# Fitting a helical minibinder to a proline-rich site on a DUF3088 protein

A lone arginine stands out among the prolines, leucines and phenylalanines of this site, on a DUF3088 domain-containing protein from the PVC group. The binder is a 71-residue pair of helices. All structures and effects on binding described here are computed, not measured.

Target: MAARDQLFLLPPLFPDPRAGLGPYHCPECLQVEGLLAAFPFLRDRVEVRYVDFPRPRADVVALIGTENQSCPVLVFAGEPPAGFAAAGRAPSGRSFASGYAAIAAAFAAAHGTSLPHP

Starting binder: SLVALYDMYYKLYMKLLKAVLELQRRRNEAAKRGDEEEAEELEEEIREKERIMEIIVKIMMAIDEAYEAQQ

That arginine, target R18, sits beside P17 in a helix, while the rest of the site is loop. Every edit is to the binder, and each design is compared with its parent, the best design so far.

## 1. V57F, M61I

V57F with M61I, both in helix 2, is predicted to be severely damaging. In the parent, V57 touches target P17 and L21, and M61 covers P17 and R18. The variant cannot be placed reliably; perhaps these surroundings leave no room for the ring.

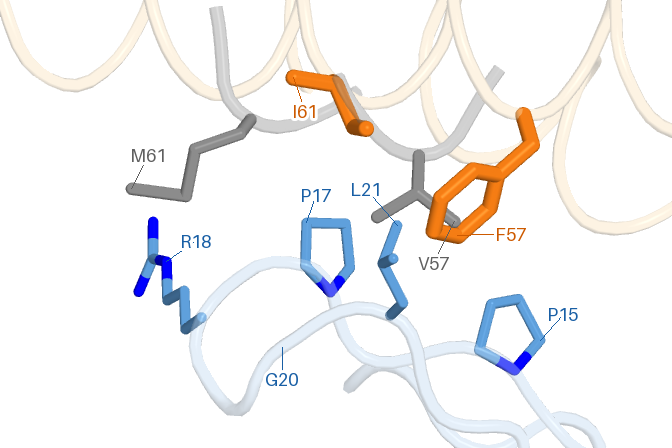
V57F and M61I near target P17, R18 and L21, with old side chains gray, new ones orange and the target blue. Dashes in these pictures mark polar contacts in a single prediction; some don't hold up in repeat predictions, and the text doesn't count them.

## 2. L21Q, V57H

L21Q and V57H are also predicted to be very damaging. Binder L21, in helix 1, lies against target L13, so both edits put polar groups at greasy contacts. That may be costly, but no dependable complex emerges to show it.

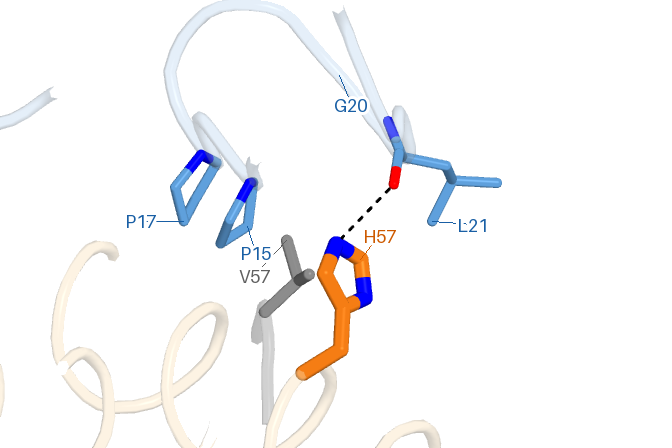
V57H beside target P15, P17 and L21.

## 3. Y10F, Y13F, E54M, M61R

Combining Y10F, Y13F, E54M and M61R is predicted to be highly damaging. Docking becomes uncertain. Both helix 1 tyrosines lose their hydroxyls, including Y10's hydrogen-bond donor to the target F53 backbone. E54M alters a contact with target L21, and M61R brings positive charge toward R18.

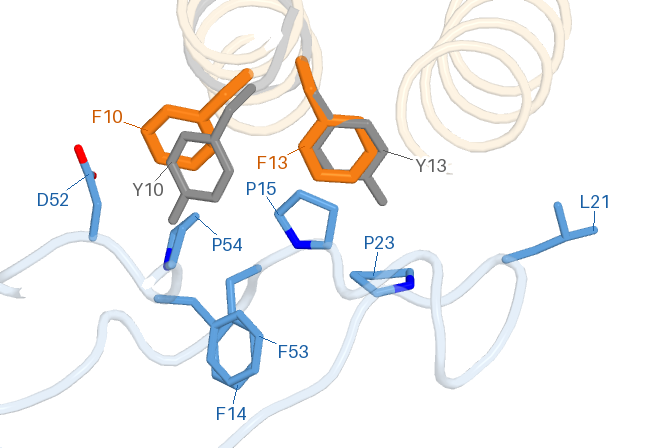
Y10F and Y13F, overlaid on the parent's pose, near target P15 and F53.

## 4. Y13N, M14R, M61R, D64N

The prediction for Y13N, M14R, M61R and D64N is again severely damaging, with no trustworthy binding mode. Polar groups replace nonpolar contacts with target P11, F14 and P15. Target R18 also loses its D64 salt bridge and gains a potentially repulsive neighbor.

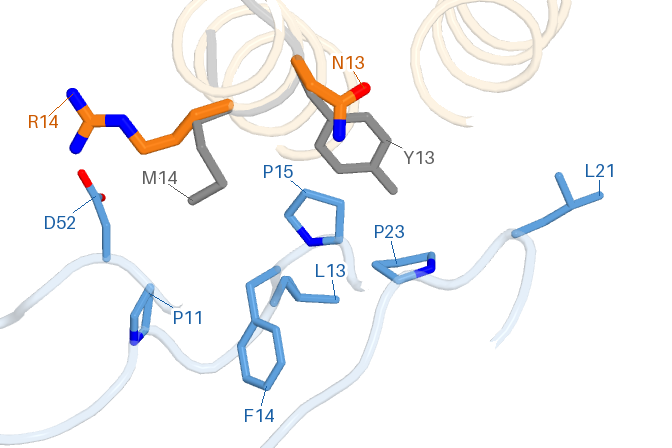
M14R and Y13N, overlaid on the parent's pose, near target P11, F14 and P15.

## 5. L17A, L21A

L17A with L21A is predicted to be advantageous, and this becomes the parent. Both helix 1 leucines met target L13; now only A17 does. Binder Y13 gains target F14 and M60 gains P15, although E54 loses target L21. Less bulk may let the helices settle more comfortably against the loop.

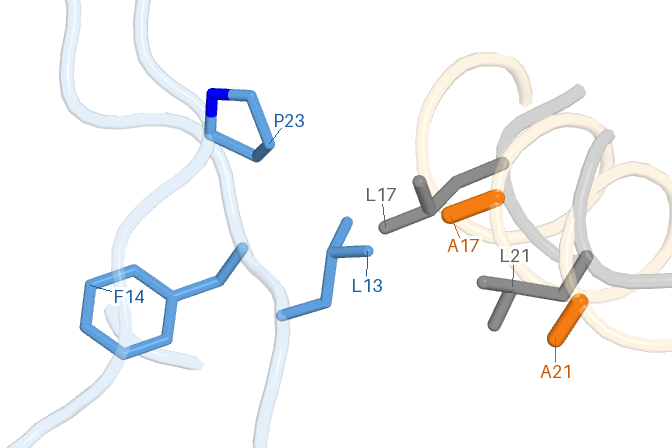
L17A and L21A beside target L13, F14 and P23.

## 6. Y13A, V57F, M61I, E65D

Together, Y13A, V57F, M61I and E65D are predicted to be advantageous, and all are carried forward. A13 keeps only target P15, while F57 adds P15 to the valine's contacts with P17 and L21. I61 reaches R18 as well as P17, and D65 forms a new salt bridge with R18. Binder Y10 loses its hydrogen bond.

The same V57F and M61I fared badly in design 1. Plausibly the alanines now on helix 1 make room for the ring, though no edit is isolated.

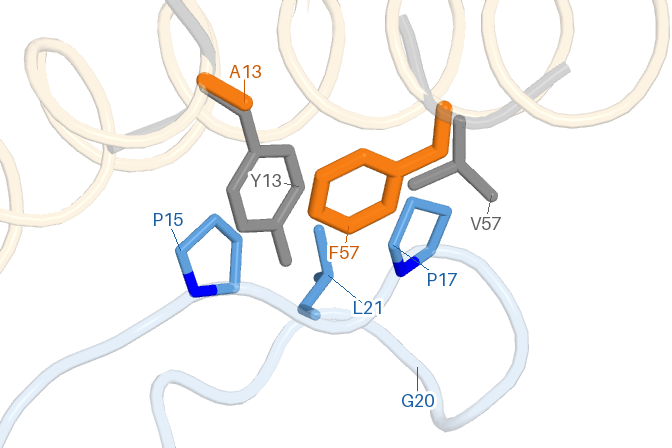
V57F and Y13A near target P15, P17 and L21, with the old binder overlaid on the new pose.

## 7. A21R, E54P, F57Y, D64E

The set A21R, E54P, F57Y and D64E is predicted to be damaging. Yet R21 reaches target L13, Y57 adds a hydrogen bond to the target L21 backbone, and E64 still pairs with R18. One suspect is P54, which loses the contact with target L21 and may strain helix 2.

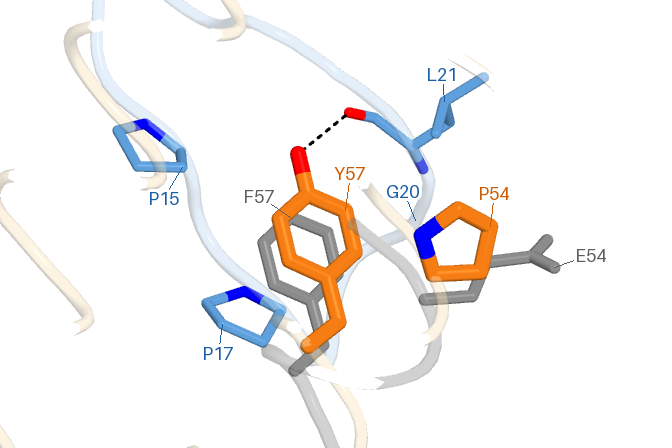
F57Y and E54P near target P15, P17 and L21.

## 8. L12E, M14F, A31E, E54K

L12E, M14F, A31E and E54K are predicted to be tolerated, without gain, so the parent stays. Positions 12 and 31 are off the interface, and the new phenylalanine trades target L13 for P11. K54 still touches target L21, suggesting that this contact uses the side chain's hydrocarbon stem more than its charge.

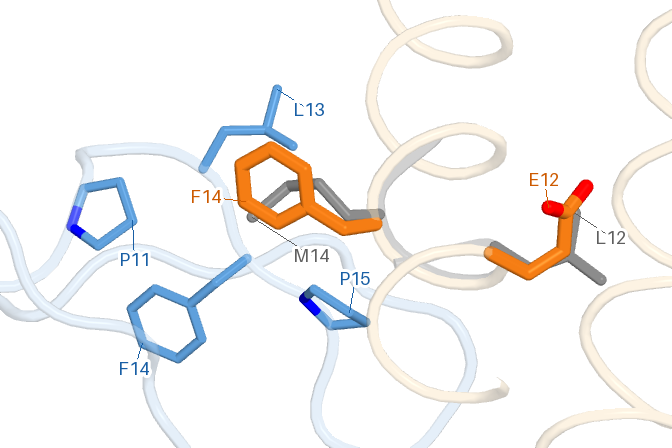
M14F and L12E, with target P11, L13, F14 and P15.

## 9. A17Q, M60Q

Two glutamines, A17Q and M60Q, are predicted to be damaging. Q17 reaches target P15 and P23 and hydrogen-bonds to the L21 backbone, Q60 retains P17, and Y10 regains its hydrogen bond. However, binder M14 loses target L13 and F14. The new bonds may not repay that loss and the cost of burying amides.

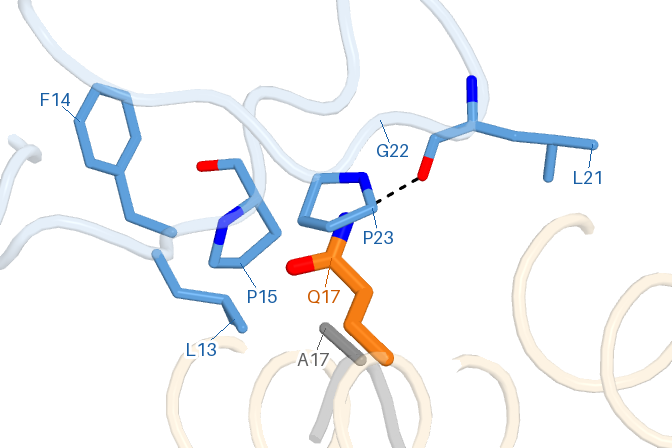
A17Q among target P15, L21 and P23.

## 10. Y10N, A13R, E50L, F57L

Y10N, A13R, E50L and F57L are predicted to be severely damaging. No convincing complex forms. The binder gives up both rings that cover target P15, puts a long charged chain beside that proline, and alters a helix 2 contact with target L21.

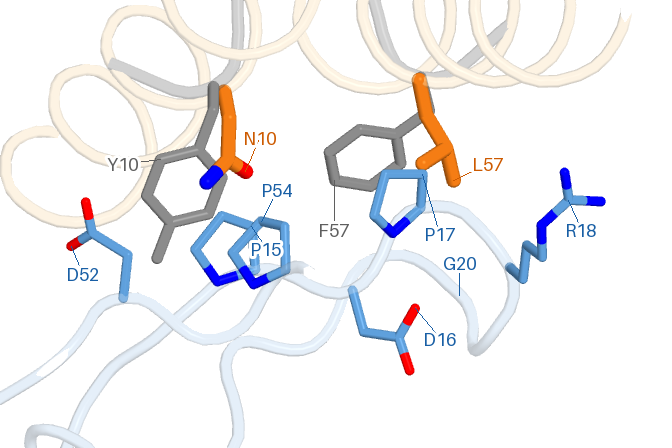
F57L and Y10N, overlaid on the parent's pose, near target P15, P17 and P54.

## 11. Y10F, I61L

The conservative pair Y10F and I61L is predicted to be tolerated, and is not kept. F10 holds target P15, D52 and P54 and adds F53, so the hydroxyl seems dispensable. L61 still covers P17 and R18, though the D65 salt bridge and M14's contact with target L13 lapse.

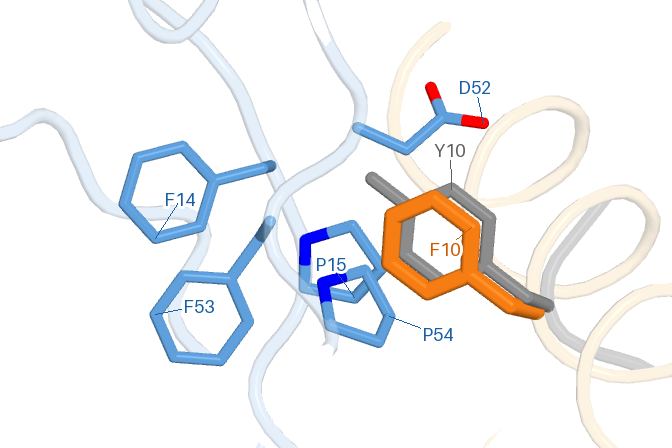
Y10F against target P15, D52, F53 and P54.

## 12. E50Q, M53I, F57L, I61S

Editing helix 2 with E50Q, M53I, F57L and I61S is predicted to be highly damaging. Q50 leaves target L21, I53 only grazes it, L57 misses P15, and S61 hardly reaches P17. Binder E68 replaces D65 at R18, but that apparently cannot offset the thinner nonpolar cover.

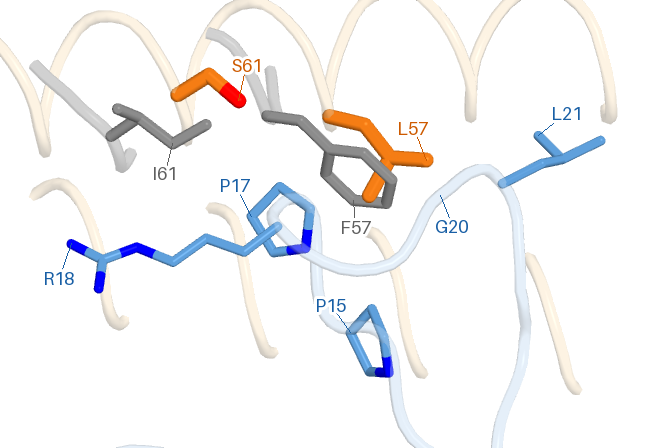
F57L and I61S near target P15, P17, R18 and L21.

## 13. Y6F, E54G, F57R, D64E

For Y6F, E54G, F57R and D64E, the predicted effect is damaging. F6 keeps target P54 and E64 keeps R18. R57 hydrogen-bonds to the backbone of target P17 and G20 but abandons P15, while glycine nearly loses target L21 and may loosen helix 2. Again, extra hydrogen bonds do not rescue a design.

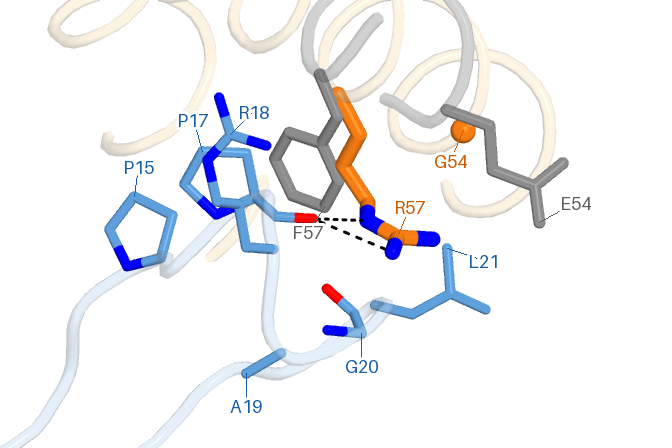
F57R and E54G near target P17, G20 and L21.

## 14. D7N, L12E, M14L, I55R

D7N, L12E, M14L and I55R are predicted to be advantageous, giving a new parent. In helix 1, N7 removes a negative charge close to target D52, probably easing repulsion. L14 keeps target L13 and P15 but releases F14, and Y10 gains F53. E12 and R55 put charges at positions clear of the target. The credit cannot be divided among these edits.

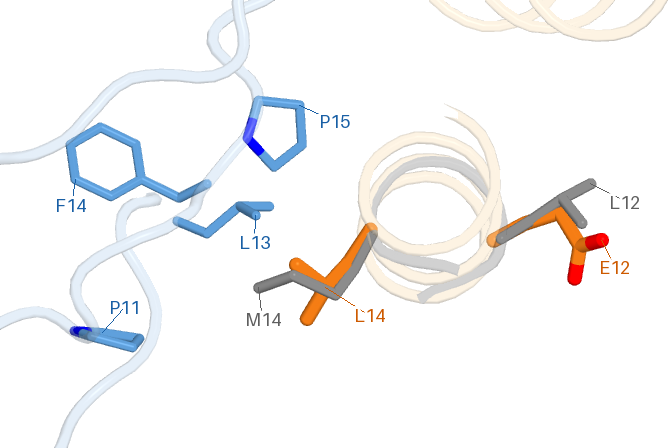
M14L and L12E, with target L13, F14 and P15.

## 15. Q24R, E38L

Q24R and E38L are predicted to be neutral, and the parent stands. R24, in helix 1, merely brushes target G22 and P23, and position 38 in helix 2 stays out of reach.

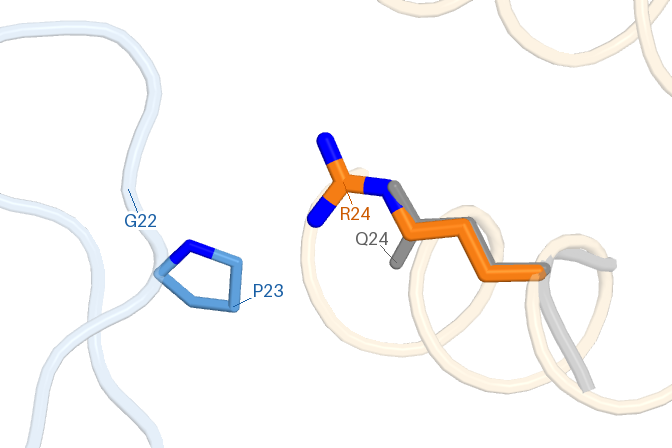
Q24R near target G22 and P23.

## 16. A13N, E50F

A13N paired with E50F is predicted to be severely damaging. A13 fits against target P15 and E50 against L21, so a larger polar group and a bulky ring may crowd that loop. With the docking unresolved, this remains a guess.

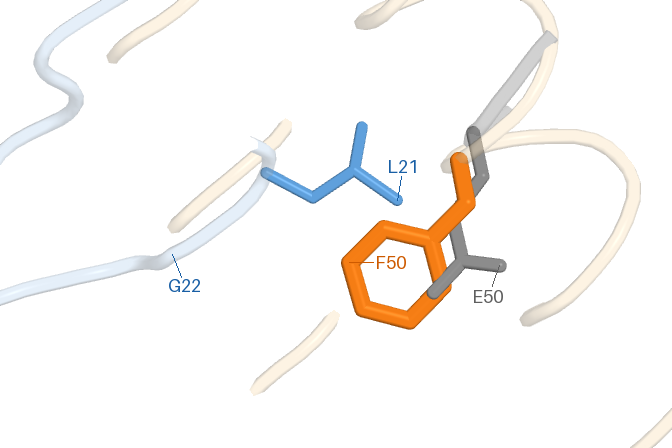
E50F beside target L21 and G22.

## 17. A31R, E45Q

A31R and E45Q are predicted to be tolerated but bring no gain, and are dropped. Neither position contacts the target before or after.

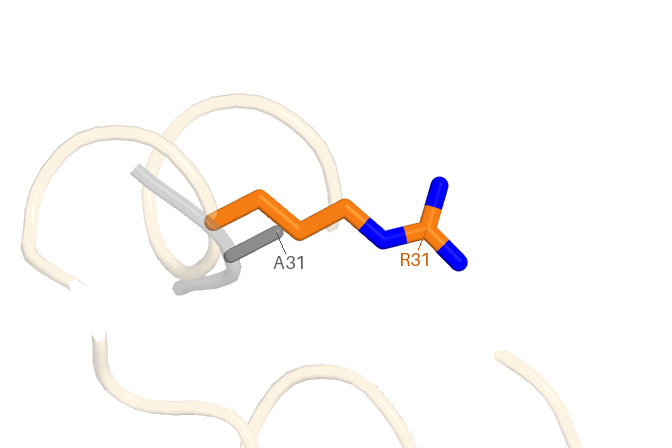
A31R, with no target residue close enough to draw.

## 18. Y6I, N7W, Y10W, F57L

Y6I, N7W, Y10W and F57L are predicted to be very damaging, leaving the binding mode uncertain. The helix 1 edits remove a ring from target P54 and place two large indoles nearby, which may not fit. F57L again takes away the ring over P15 and P17.

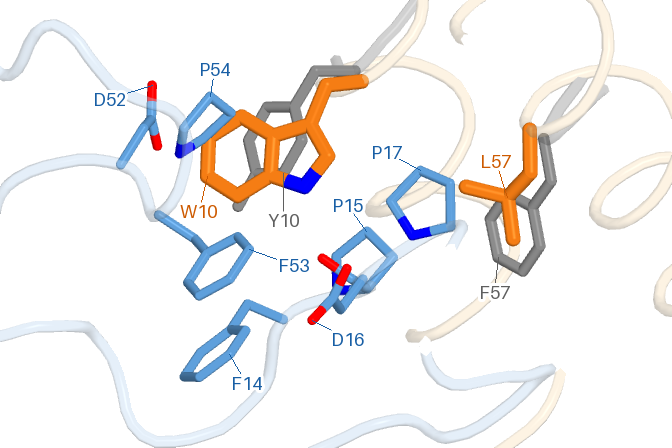
Y10W and F57L, overlaid on the parent's pose, near target P15, P17 and P54.

## What this target wants

Design 14 is the best overall, predicted to be far better than the start and with a confidently modelled interface.

Final binder: SLVALYNMYYKEALKLAKAVAELQRRRNEAAKRGDEEEAEELEEEIREKERIMERIFKIMIAIDDAYEAQQ

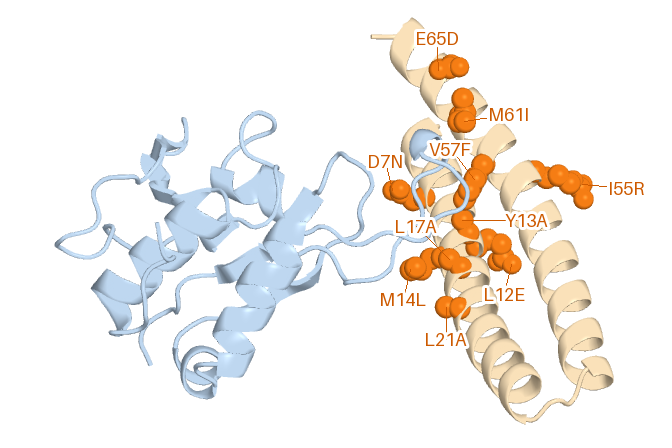
The final complex, with the target pale blue, the binder pale orange and side chains that differ from the start as orange spheres.

The predictions favor flat aromatic rings against the target's prolines: binder Y6 on P54, tyrosine or phenylalanine at 10 between P15 and P54, and F57 across P15, P17 and L21. F57 appears to need space, which alanines at binder positions 13, 17 and 21 probably supply. Nonpolar side chains at 14, 60 and 61 complete the cover, while E50, M53 and E54 line target L21.

Around this core, the models favor complementary charges: binder D64 and D65 at target R18, and K11 with a neutral N7 near target D52. Positions away from the interface, such as 12 and 31, accept charge readily.

The predictions discourage replacing F57, putting large or polar groups at 13, bringing arginine to 61, and placing proline or glycine at 54, although each was tried only alongside other edits. Overall, they favor close nonpolar fit over added hydrogen bonds to the target's backbone.